Scientist: Which surface does this nanobody cover on LSm3, the U6 snRNA-associated Sm-like protein from Saccharomycetales?

The target sequence is MSTIQAEQQQDQQPLDLIRFQLDEYVLVKLRGARELKGKLQGYDSHCNMVLSDAEETIYTSNEDDDSENTSEEPIVKKTAMVFVRGDSVILISPIQ

The starting binder is DVQLVESGGGLVQAGGSLRLSCAASGFTFSNYVMYWGRQAPGKGREWVSGINSDGSLAAYASSVKGRFTISRDNAKNTLYLQMNNLKPEDTALYYCVKSDPSYSGSLYTGNNFDYWGQGTQVTVSS

Predicted structure:
């Protein structure tokens, strides 16, 4: 129960579970093969959130090697603060 | 065209207060995350604070948390920064920043230089 999947809950609000992650580092999986790691500074009722000390990982699949998702190095970007649209979030989980 | 006009800067003694304002035009202000950034002499730009489109979420750099308060008035297309207990290290050019809607609008950052204002100078004397 440590993983929150905001996209899969149609009538349920995962917000009570998210509040336990305030001031903690979380992994946020986004649409489009992107992940964020950062400290959860806040969120709202629509699962919009703000992360600090954030690190974005962008997994790129190059077509020149049709089999090599396993060997491509991802792009990593660091950002001091990022606001995330809740409707783009697939998954929020704690980082241990 | 996006226009961001900062005002309210000036010279103030350490421990004092200032309130910065940013008048925004050329876009639908209420749809965007807004930031304040700053640049001290001889240093790179740093973020100071951010606030989401309806004002329900705000965040602060650790160096200003508890002293600065960001707010917005969407009816007036205006962003504010209340700065209390100012310190000499807060001396900088302060910029109003419109968010950059990257990744099909999934993320809001202030990294696009085309969306920074011209800045208002804050100088804190000791």
């Amino acid at each position: 129960m440590s993983t929150i999947q905001a996209e899969q809950q149609q009538d349920q609000q995962p917000l009570d579970l998210i509040r336990f992650q305030l001031d903690e580092y979380v992994l946020v999986k986004l649409r489009g093969a992107r992940e964020l790691k950062g400290k959860l500074q806040g969120y709202d009722s629509h699962c919009n959130m703000v992360l600090s000390d954030a690190e974005e990982t962008i997994y790129t699949s190059n077509e020149d090697d049709d089999s090599e998702n396993t060997s491509e190095e991802p792009i990593v970007k660091k950002t001091a603060m990022v606001f995330v649209r809740g409707d783009s979030v697939i998954l929020i989980s704690p980082i241990q | 065209d996006v226009q961001l006009v900062e005002s309210g800067g000036g010279l103030v003694q350490a421990g004092g207060s200032l309130r910065l304002s940013c008048a925004a035009s050329g876009f639908t202000f209420s749809n965007y995350v807004m930031y304040w950034g700053r640049q001290a002499p001889g240093k790179g730009r740093e973020w100071v604070s951010g606030i989401n489109s309806d004002g329900s979420l705000a965040a602060y750099a650790s160096s200003v948390k508890g002293r600065f308060t960001i707010s917005r008035d969407n009816a007036k297309n205006t962003l504010y920064l209340q700065m209390n207990n100012l310190k000499p290290e807060d001396t900088a050019l302060y910029y109003c920043v419109k968010s950059d809607p990257s990744y099909s609008g999934s993320l809001y950052t202030g990294n696009n230089f085309d969306y920074w204002g011209q800045g208002t100078q804050v100088t804190v004397s000791s």

Colleague: Mostly β-strands. Binder CDR2 lies over the target's Q41 to V50 region, while CDR3 runs along target M81 to R85 and reaches R34 and E56. Numbering is sequential along each chain, not an antibody scheme. All structures and binding outcomes here are computed, and none is measured.

Scientist: Take binder changes Y35W, I51P and Y103Q. Y35 in CDR1 rests on target M81 and F83, I51 in CDR2 grazes F83, and Y103 in CDR3 hydrogen-bonds to R34 and E56. What happens to complex formation?

Colleague: It is predicted to be disfavoured, and no reliable pose emerges. Tryptophan could crowd the interface and proline could disrupt a strand, but the changes cannot be separated.

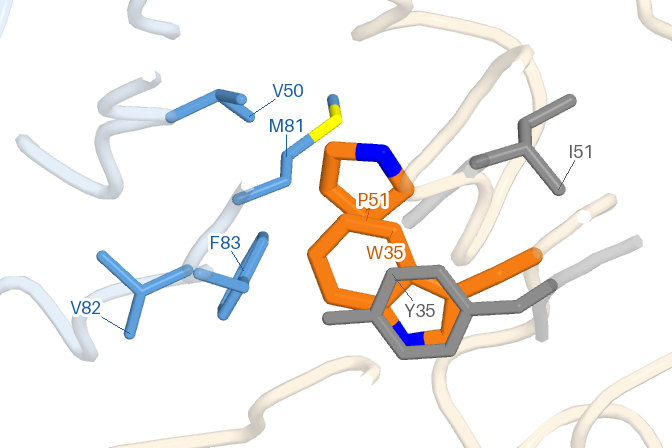
Y35W and I51P near target M81 and F83, with old side chains gray, new ones orange and target residues blue. Only one of the repeated predictions is pictured each time, with dashes for its possible hydrogen bonds; the description keeps to bonds found in a majority of the models.

Scientist: Binder G50, in CDR2, only brushes target M81 and F83. Does G50I bind more tightly or more loosely?

Colleague: More tightly, by prediction, so it becomes the incumbent, our best design so far. The isoleucine packs against target V50, M81 and F83. It probably fills a greasy space that glycine leaves empty, outweighing a few contacts lost elsewhere.

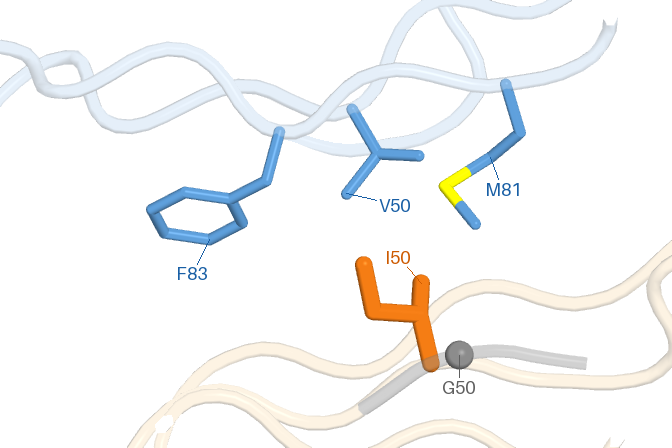
G50I with target V50, M81 and F83.

Scientist: In CDR3, L107 touches target L36, E56, V82 and V84, while Y108 pairs backbones with F83 and leans on F83 and R85. If the incumbent acquires L107F and Y108S, which way does binding move?

Colleague: Downward, in the prediction. F107 takes over the pairing with target F83 and packs on it and V82, but S108 holds nothing steadily. The loop seems to slip and sacrifice packing.

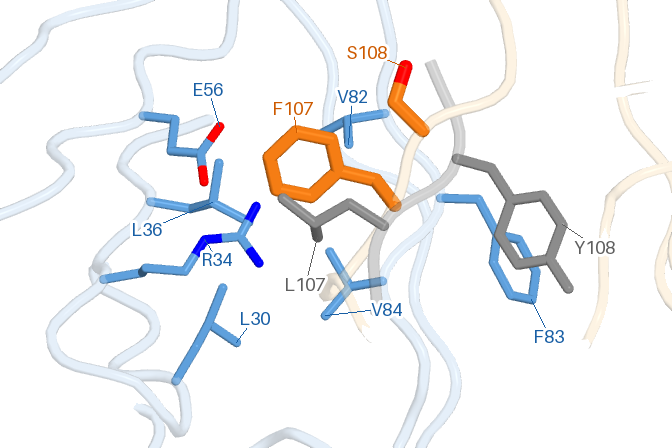
L107F and Y108S with target L36, V82, F83 and V84.

Scientist: Binder A59, in CDR2, sits against target Q41 and V50. True or false: A59H favours binding.

Colleague: False; predicted binding falls sharply, with no trustworthy pose. The space probably fits a methyl group but not a ring.

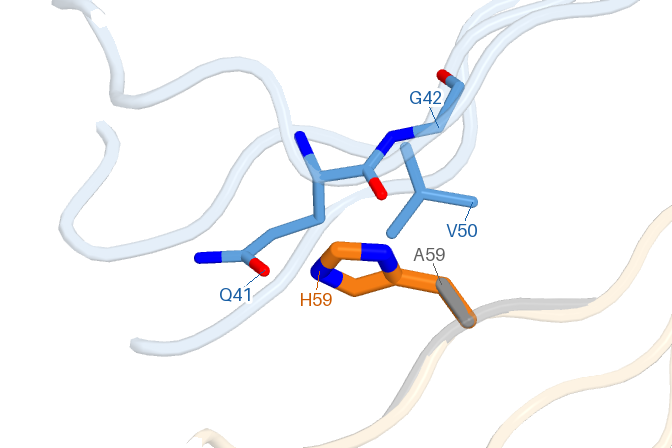
A59H on the earlier design's pose, beside target Q41, G42 and V50.

Scientist: Consider I50G, L57N and G110K. Binder I50 touches target V50, M81 and F83; L57 in CDR2 covers G42, Y43, N48, M49, V50 and F83; G110 in CDR3 skims M81. How does complex formation respond?

Colleague: It is predicted to be strongly disfavoured, and the pose is uncertain. Stripping two hydrophobic side chains from the interface is a plausible cause, though the lysine may contribute.

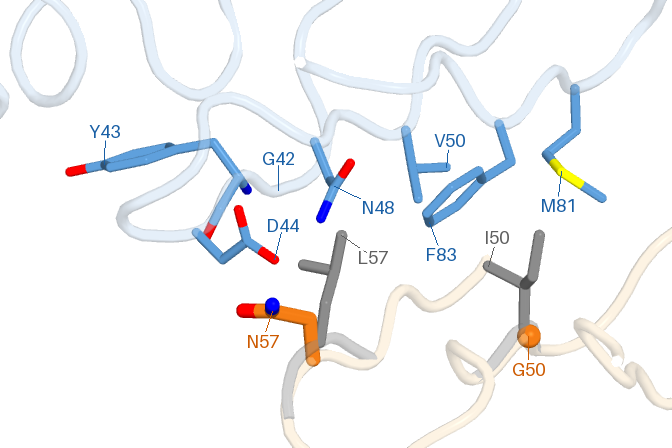
L57N and I50G on the earlier design's pose, near target Y43, V50, M81 and F83.

Scientist: Binder S106 pairs backbones with target R85, and L107 contacts L36, E56, V82 and V84. Is the variant with S106Y and L107R tighter or looser?

Colleague: It is predicted to be tighter, and both changes carry forward. Yet Y106 only grazes target R34, E56 and F83, and R107 just brushes V82. These contacts do not explain the gain.

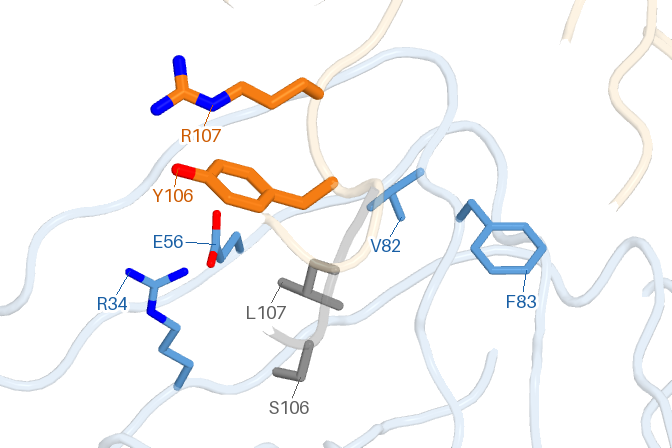
L107R and S106Y near target R34, E56, V82 and F83, with the old binder laid onto the new pose.

Scientist: Suppose the incumbent gains Y35F, G105A and Y106W. Binder Y35 rests on target M81, G105 has no steady partner, and Y106 has those light contacts. Where does binding go?

Colleague: Down, according to the prediction. F35 loses target M81, A105 lightly touches the area around V82, and W106 packs and pairs backbones with F83. Binder R107 gains contact with target T79 but also approaches R34, so repulsion between positive charges may be part of the cost.

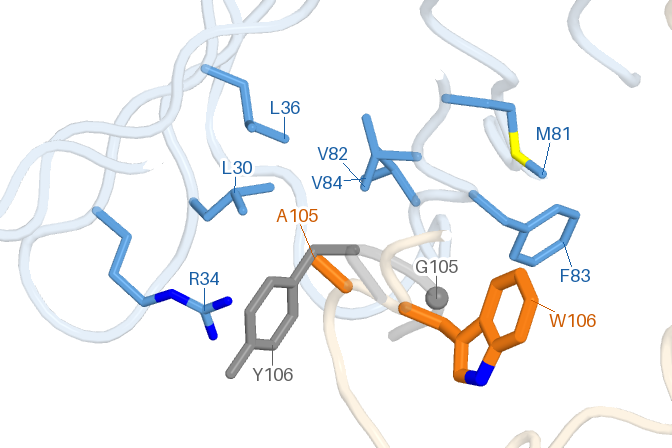
Y106W and G105A with target R34, V82 and F83.

Scientist: Binder L57 now lies on target G42, Y43, D44, N48 and F83, while Y108 skims V82. True or false: L57F with Y108E helps binding.

Colleague: False; the predicted loss is large. F57 covers much the same patch, trading target N48 for M49 and V50, and E108 only brushes T79. A rigid ring may fit less well than leucine, or the new charge may be costly; the contacts do not settle it.

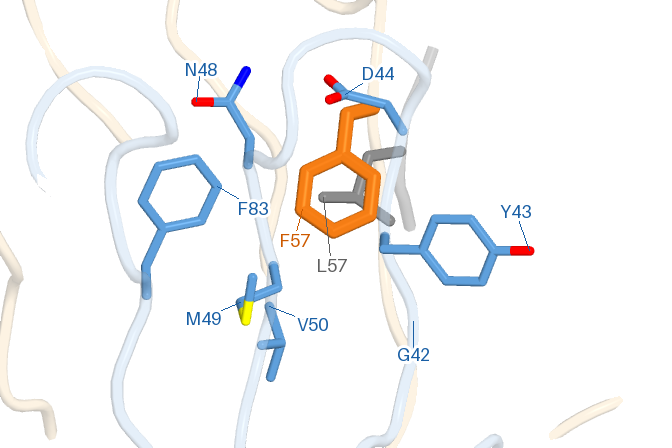
L57F with target G42, Y43, D44, V50 and F83.

Scientist: What do L57W, Y106H and Y108F do to complex formation? Binder L57 covers that same patch, and both tyrosines touch the target only lightly.

Colleague: It is predicted to be heavily disfavoured, without a dependable pose. Tryptophan may be too bulky at 57, although it is not tested alone.

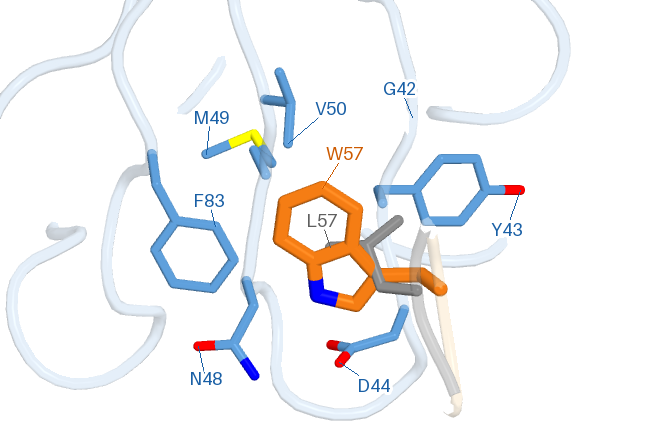
L57W on the earlier design's pose, near target G42, Y43, N48 and F83.

Scientist: Binder A59 still meets target Q41 and V50. Does A59Y tighten or loosen binding?

Colleague: It loosens predicted binding greatly, and no clear pose remains. As with histidine, this is a single change, which strengthens the inference that there is little room here.

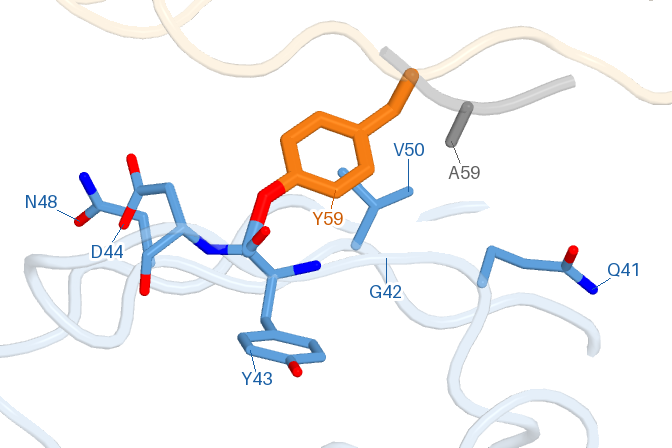
A59Y with target Q41, G42 and V50.

Scientist: Binder N52, in CDR2, packs against target F83. If it acquires N52A, which way does the incumbent's binding move?

Colleague: Probably nowhere; the prediction stays flat, and N52 is kept. Alanine still reaches target F83, while binder S56 gains a hydrogen bond to D44 and L57 touches V50. The amide appears dispensable in this design.

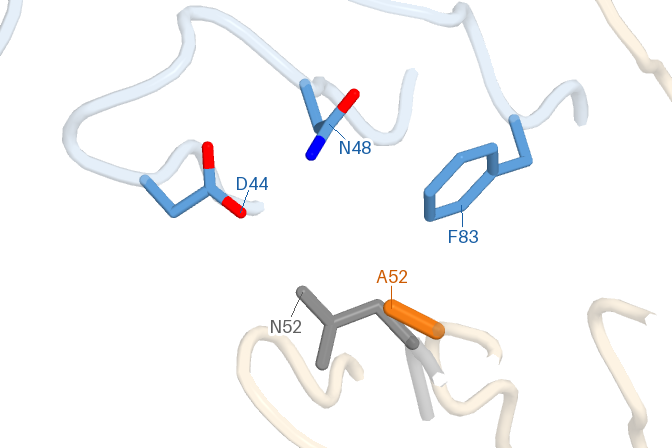
N52A with target D44, N48 and F83.

Scientist: In CDR3, S104 has no steady contact, Y106 grazes target R34, E56 and F83, and Y108 grazes V82. True or false: S104D, Y106W and Y108R together favour binding.

Colleague: False; predicted binding is much weaker, with no settled pose. Two new charges and a larger ring might disturb the loop, but there are no dependable contacts to show how.

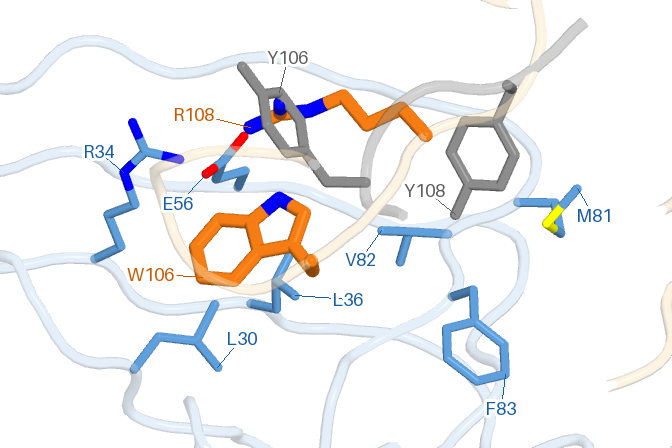
Y106W and Y108R on the earlier design's pose, near target R34, E56, V82 and F83.

Scientist: Binder R107 and Y108 just brush target V82, and T109 has no steady partner. How do R107L, Y108P and T109W affect complex formation?

Colleague: It is predicted to be favoured, making this the incumbent. L107 and W109 pair backbones with target F83 and M81 respectively, each packing on its partner, and W109 adds a backbone hydrogen bond to T79. P108 makes only light contact. Binder G105 now pairs with target R85, and Y106 hydrogen-bonds to R34.

CDR3 thus lies like an extra strand along the target. Proline may steady that shape, but the credit belongs to the three changes together.

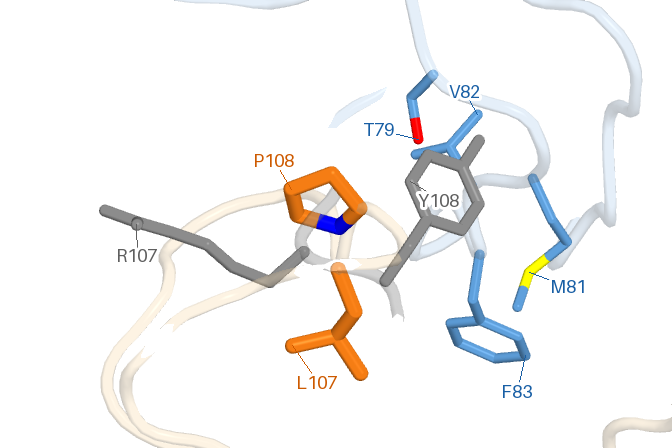
Y108P and R107L near target T79, M81, V82 and F83, with the old binder laid onto the new pose.

Scientist: Take G105S, L107Y and W109V, at the binder positions paired with target R85, F83 and M81. Tighter or looser?

Colleague: Much looser, as modelled. All three pairings survive, but the bond to target T79 goes, as does binder Y35's contact with M81. Backbone pairing alone seems insufficient, and valine offers less surface to bury than tryptophan.

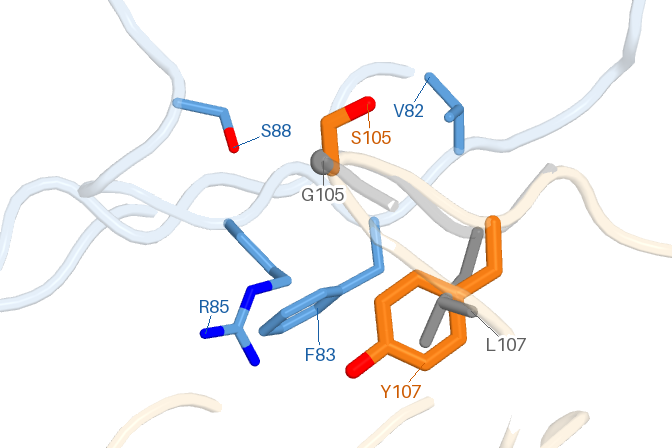
G105S and L107Y with target V82, F83, R85 and S88.

Scientist: Suppose the only change is G105V, where the glycine pairs with target R85. Which direction does binding take?

Colleague: Steeply downward, by prediction. V105 packs on target R34 and V82, while binder S104 takes over R85 and Y106 pairs with F83. The strand has slipped by one residue, probably to accommodate the branched side chain. Binder framework residues suffer too: W47 leaves target A80, and K65 loses its salt bridge to D23.

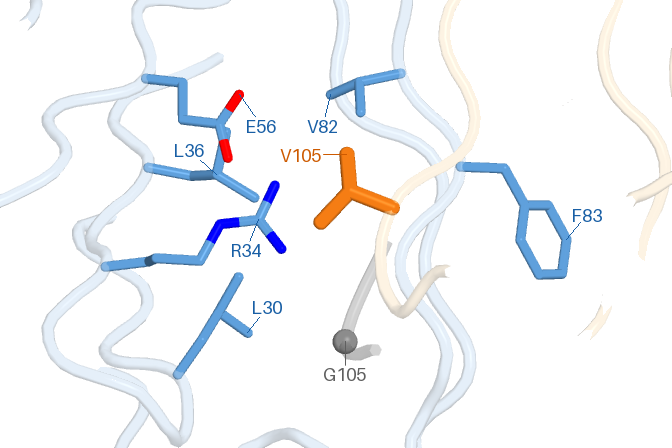
G105V near target R34, V82 and F83, with the old binder laid onto the new pose.

Scientist: Binder Y106 now packs on target L30, R34, E56, V82 and V84, hydrogen-bonding to R34 and E56. True or false: Y106R improves binding.

Colleague: False; predicted binding is about unchanged, so tyrosine stays. Arginine forms a salt bridge with target E56 but sits near the positive R34 and loses V82 and V84. Those effects plausibly cancel.

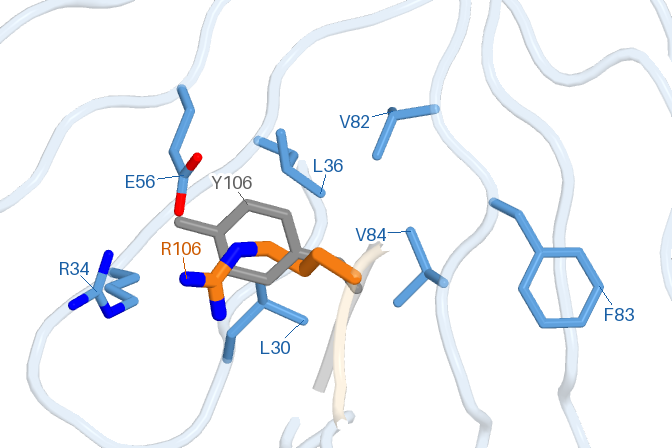
Y106R with target L30, R34 and E56.

Scientist: Binder L57 covers target G42, Y43, N48, M49, V50 and F83, and L107 pairs with and packs on F83. What do L57Y and L107I mean for complex formation?

Colleague: It is predicted to be strongly disfavoured. Y57 hydrogen-bonds to the backbone of target Q41 and G42 but leaves N48, M49 and F83. I107 keeps its pairing without the packing. Binder N52 also loses F83, and the framework contacts with A80 and D23 go. The new hydrogen bonds apparently cannot repay the lost packing.

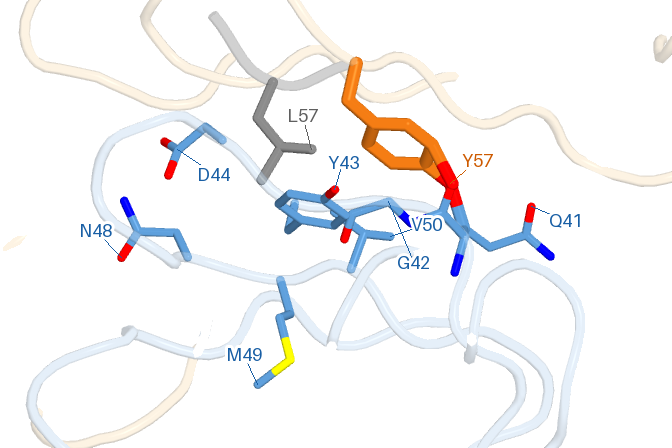
L57Y with target Q41, G42, Y43 and V50.

Scientist: With binder L57 on that patch and Y106 against target R34, E56 and the nearby hydrophobic residues, is the variant with L57R and Y106V tighter or looser?

Colleague: Far looser in the prediction, with no credible pose. Arginine would put a charge into a closely packed patch, and valine cannot make tyrosine's side-chain hydrogen bonds. Either could be responsible.

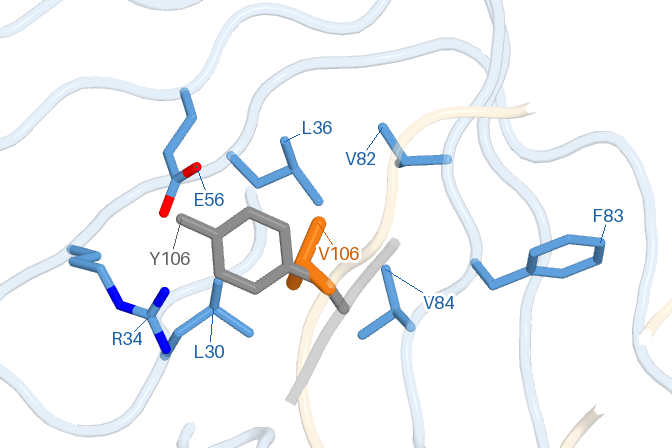
Y106V with target L30, R34, E56 and V82.

Scientist: Which design comes out best overall?

Colleague: The one carrying G50I, S106Y, Y108P and T109W, with leucine restored at 107. It is predicted to bind far better than the start, though its modelled interface is only moderately certain.

Its sequence is DVQLVESGGGLVQAGGSLRLSCAASGFTFSNYVMYWGRQAPGKGREWVSIINSDGSLAAYASSVKGRFTISRDNAKNTLYLQMNNLKPEDTALYYCVKSDPSYSGYLPWGNNFDYWGQGTQVTVSS

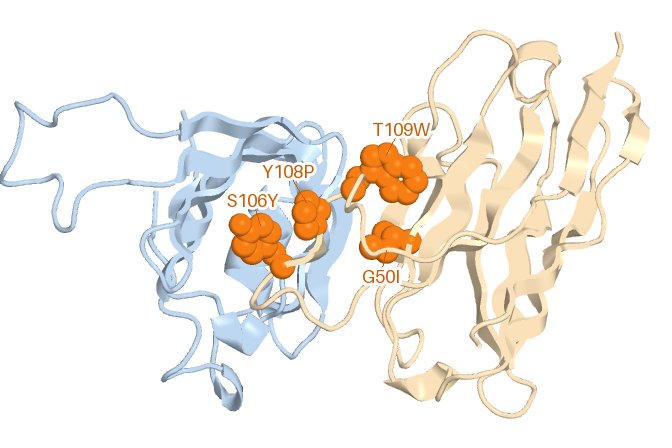
The whole final complex, with the target pale blue, the binder pale orange and side chains that differ from the start as orange spheres.

Scientist: So what does this target want from a binder?

Colleague: The predictions favour hydrophobic cover over target V50, M81 and F83. Binder I50 reaches all three, supported by V33, Y35, W47 and L57. They also favour a CDR3 strand in which G105, L107 and W109 pair with target R85, F83 and M81, with P108 between the two hydrophobic residues. Binder position 106 suits a long side chain that can both pack and bond to target E56, as tyrosine and arginine do. Position 52 appears to tolerate alanine.

They argue against rings at binder 59 and a branched residue at 105, where alanine and glycine respectively fare best. Leucine is the safest choice at 57, since every variant replacing it has much weaker predicted binding, although each carries other changes too. Avoid trading packing around target F83 for polar contacts, or shifting the strand out of register.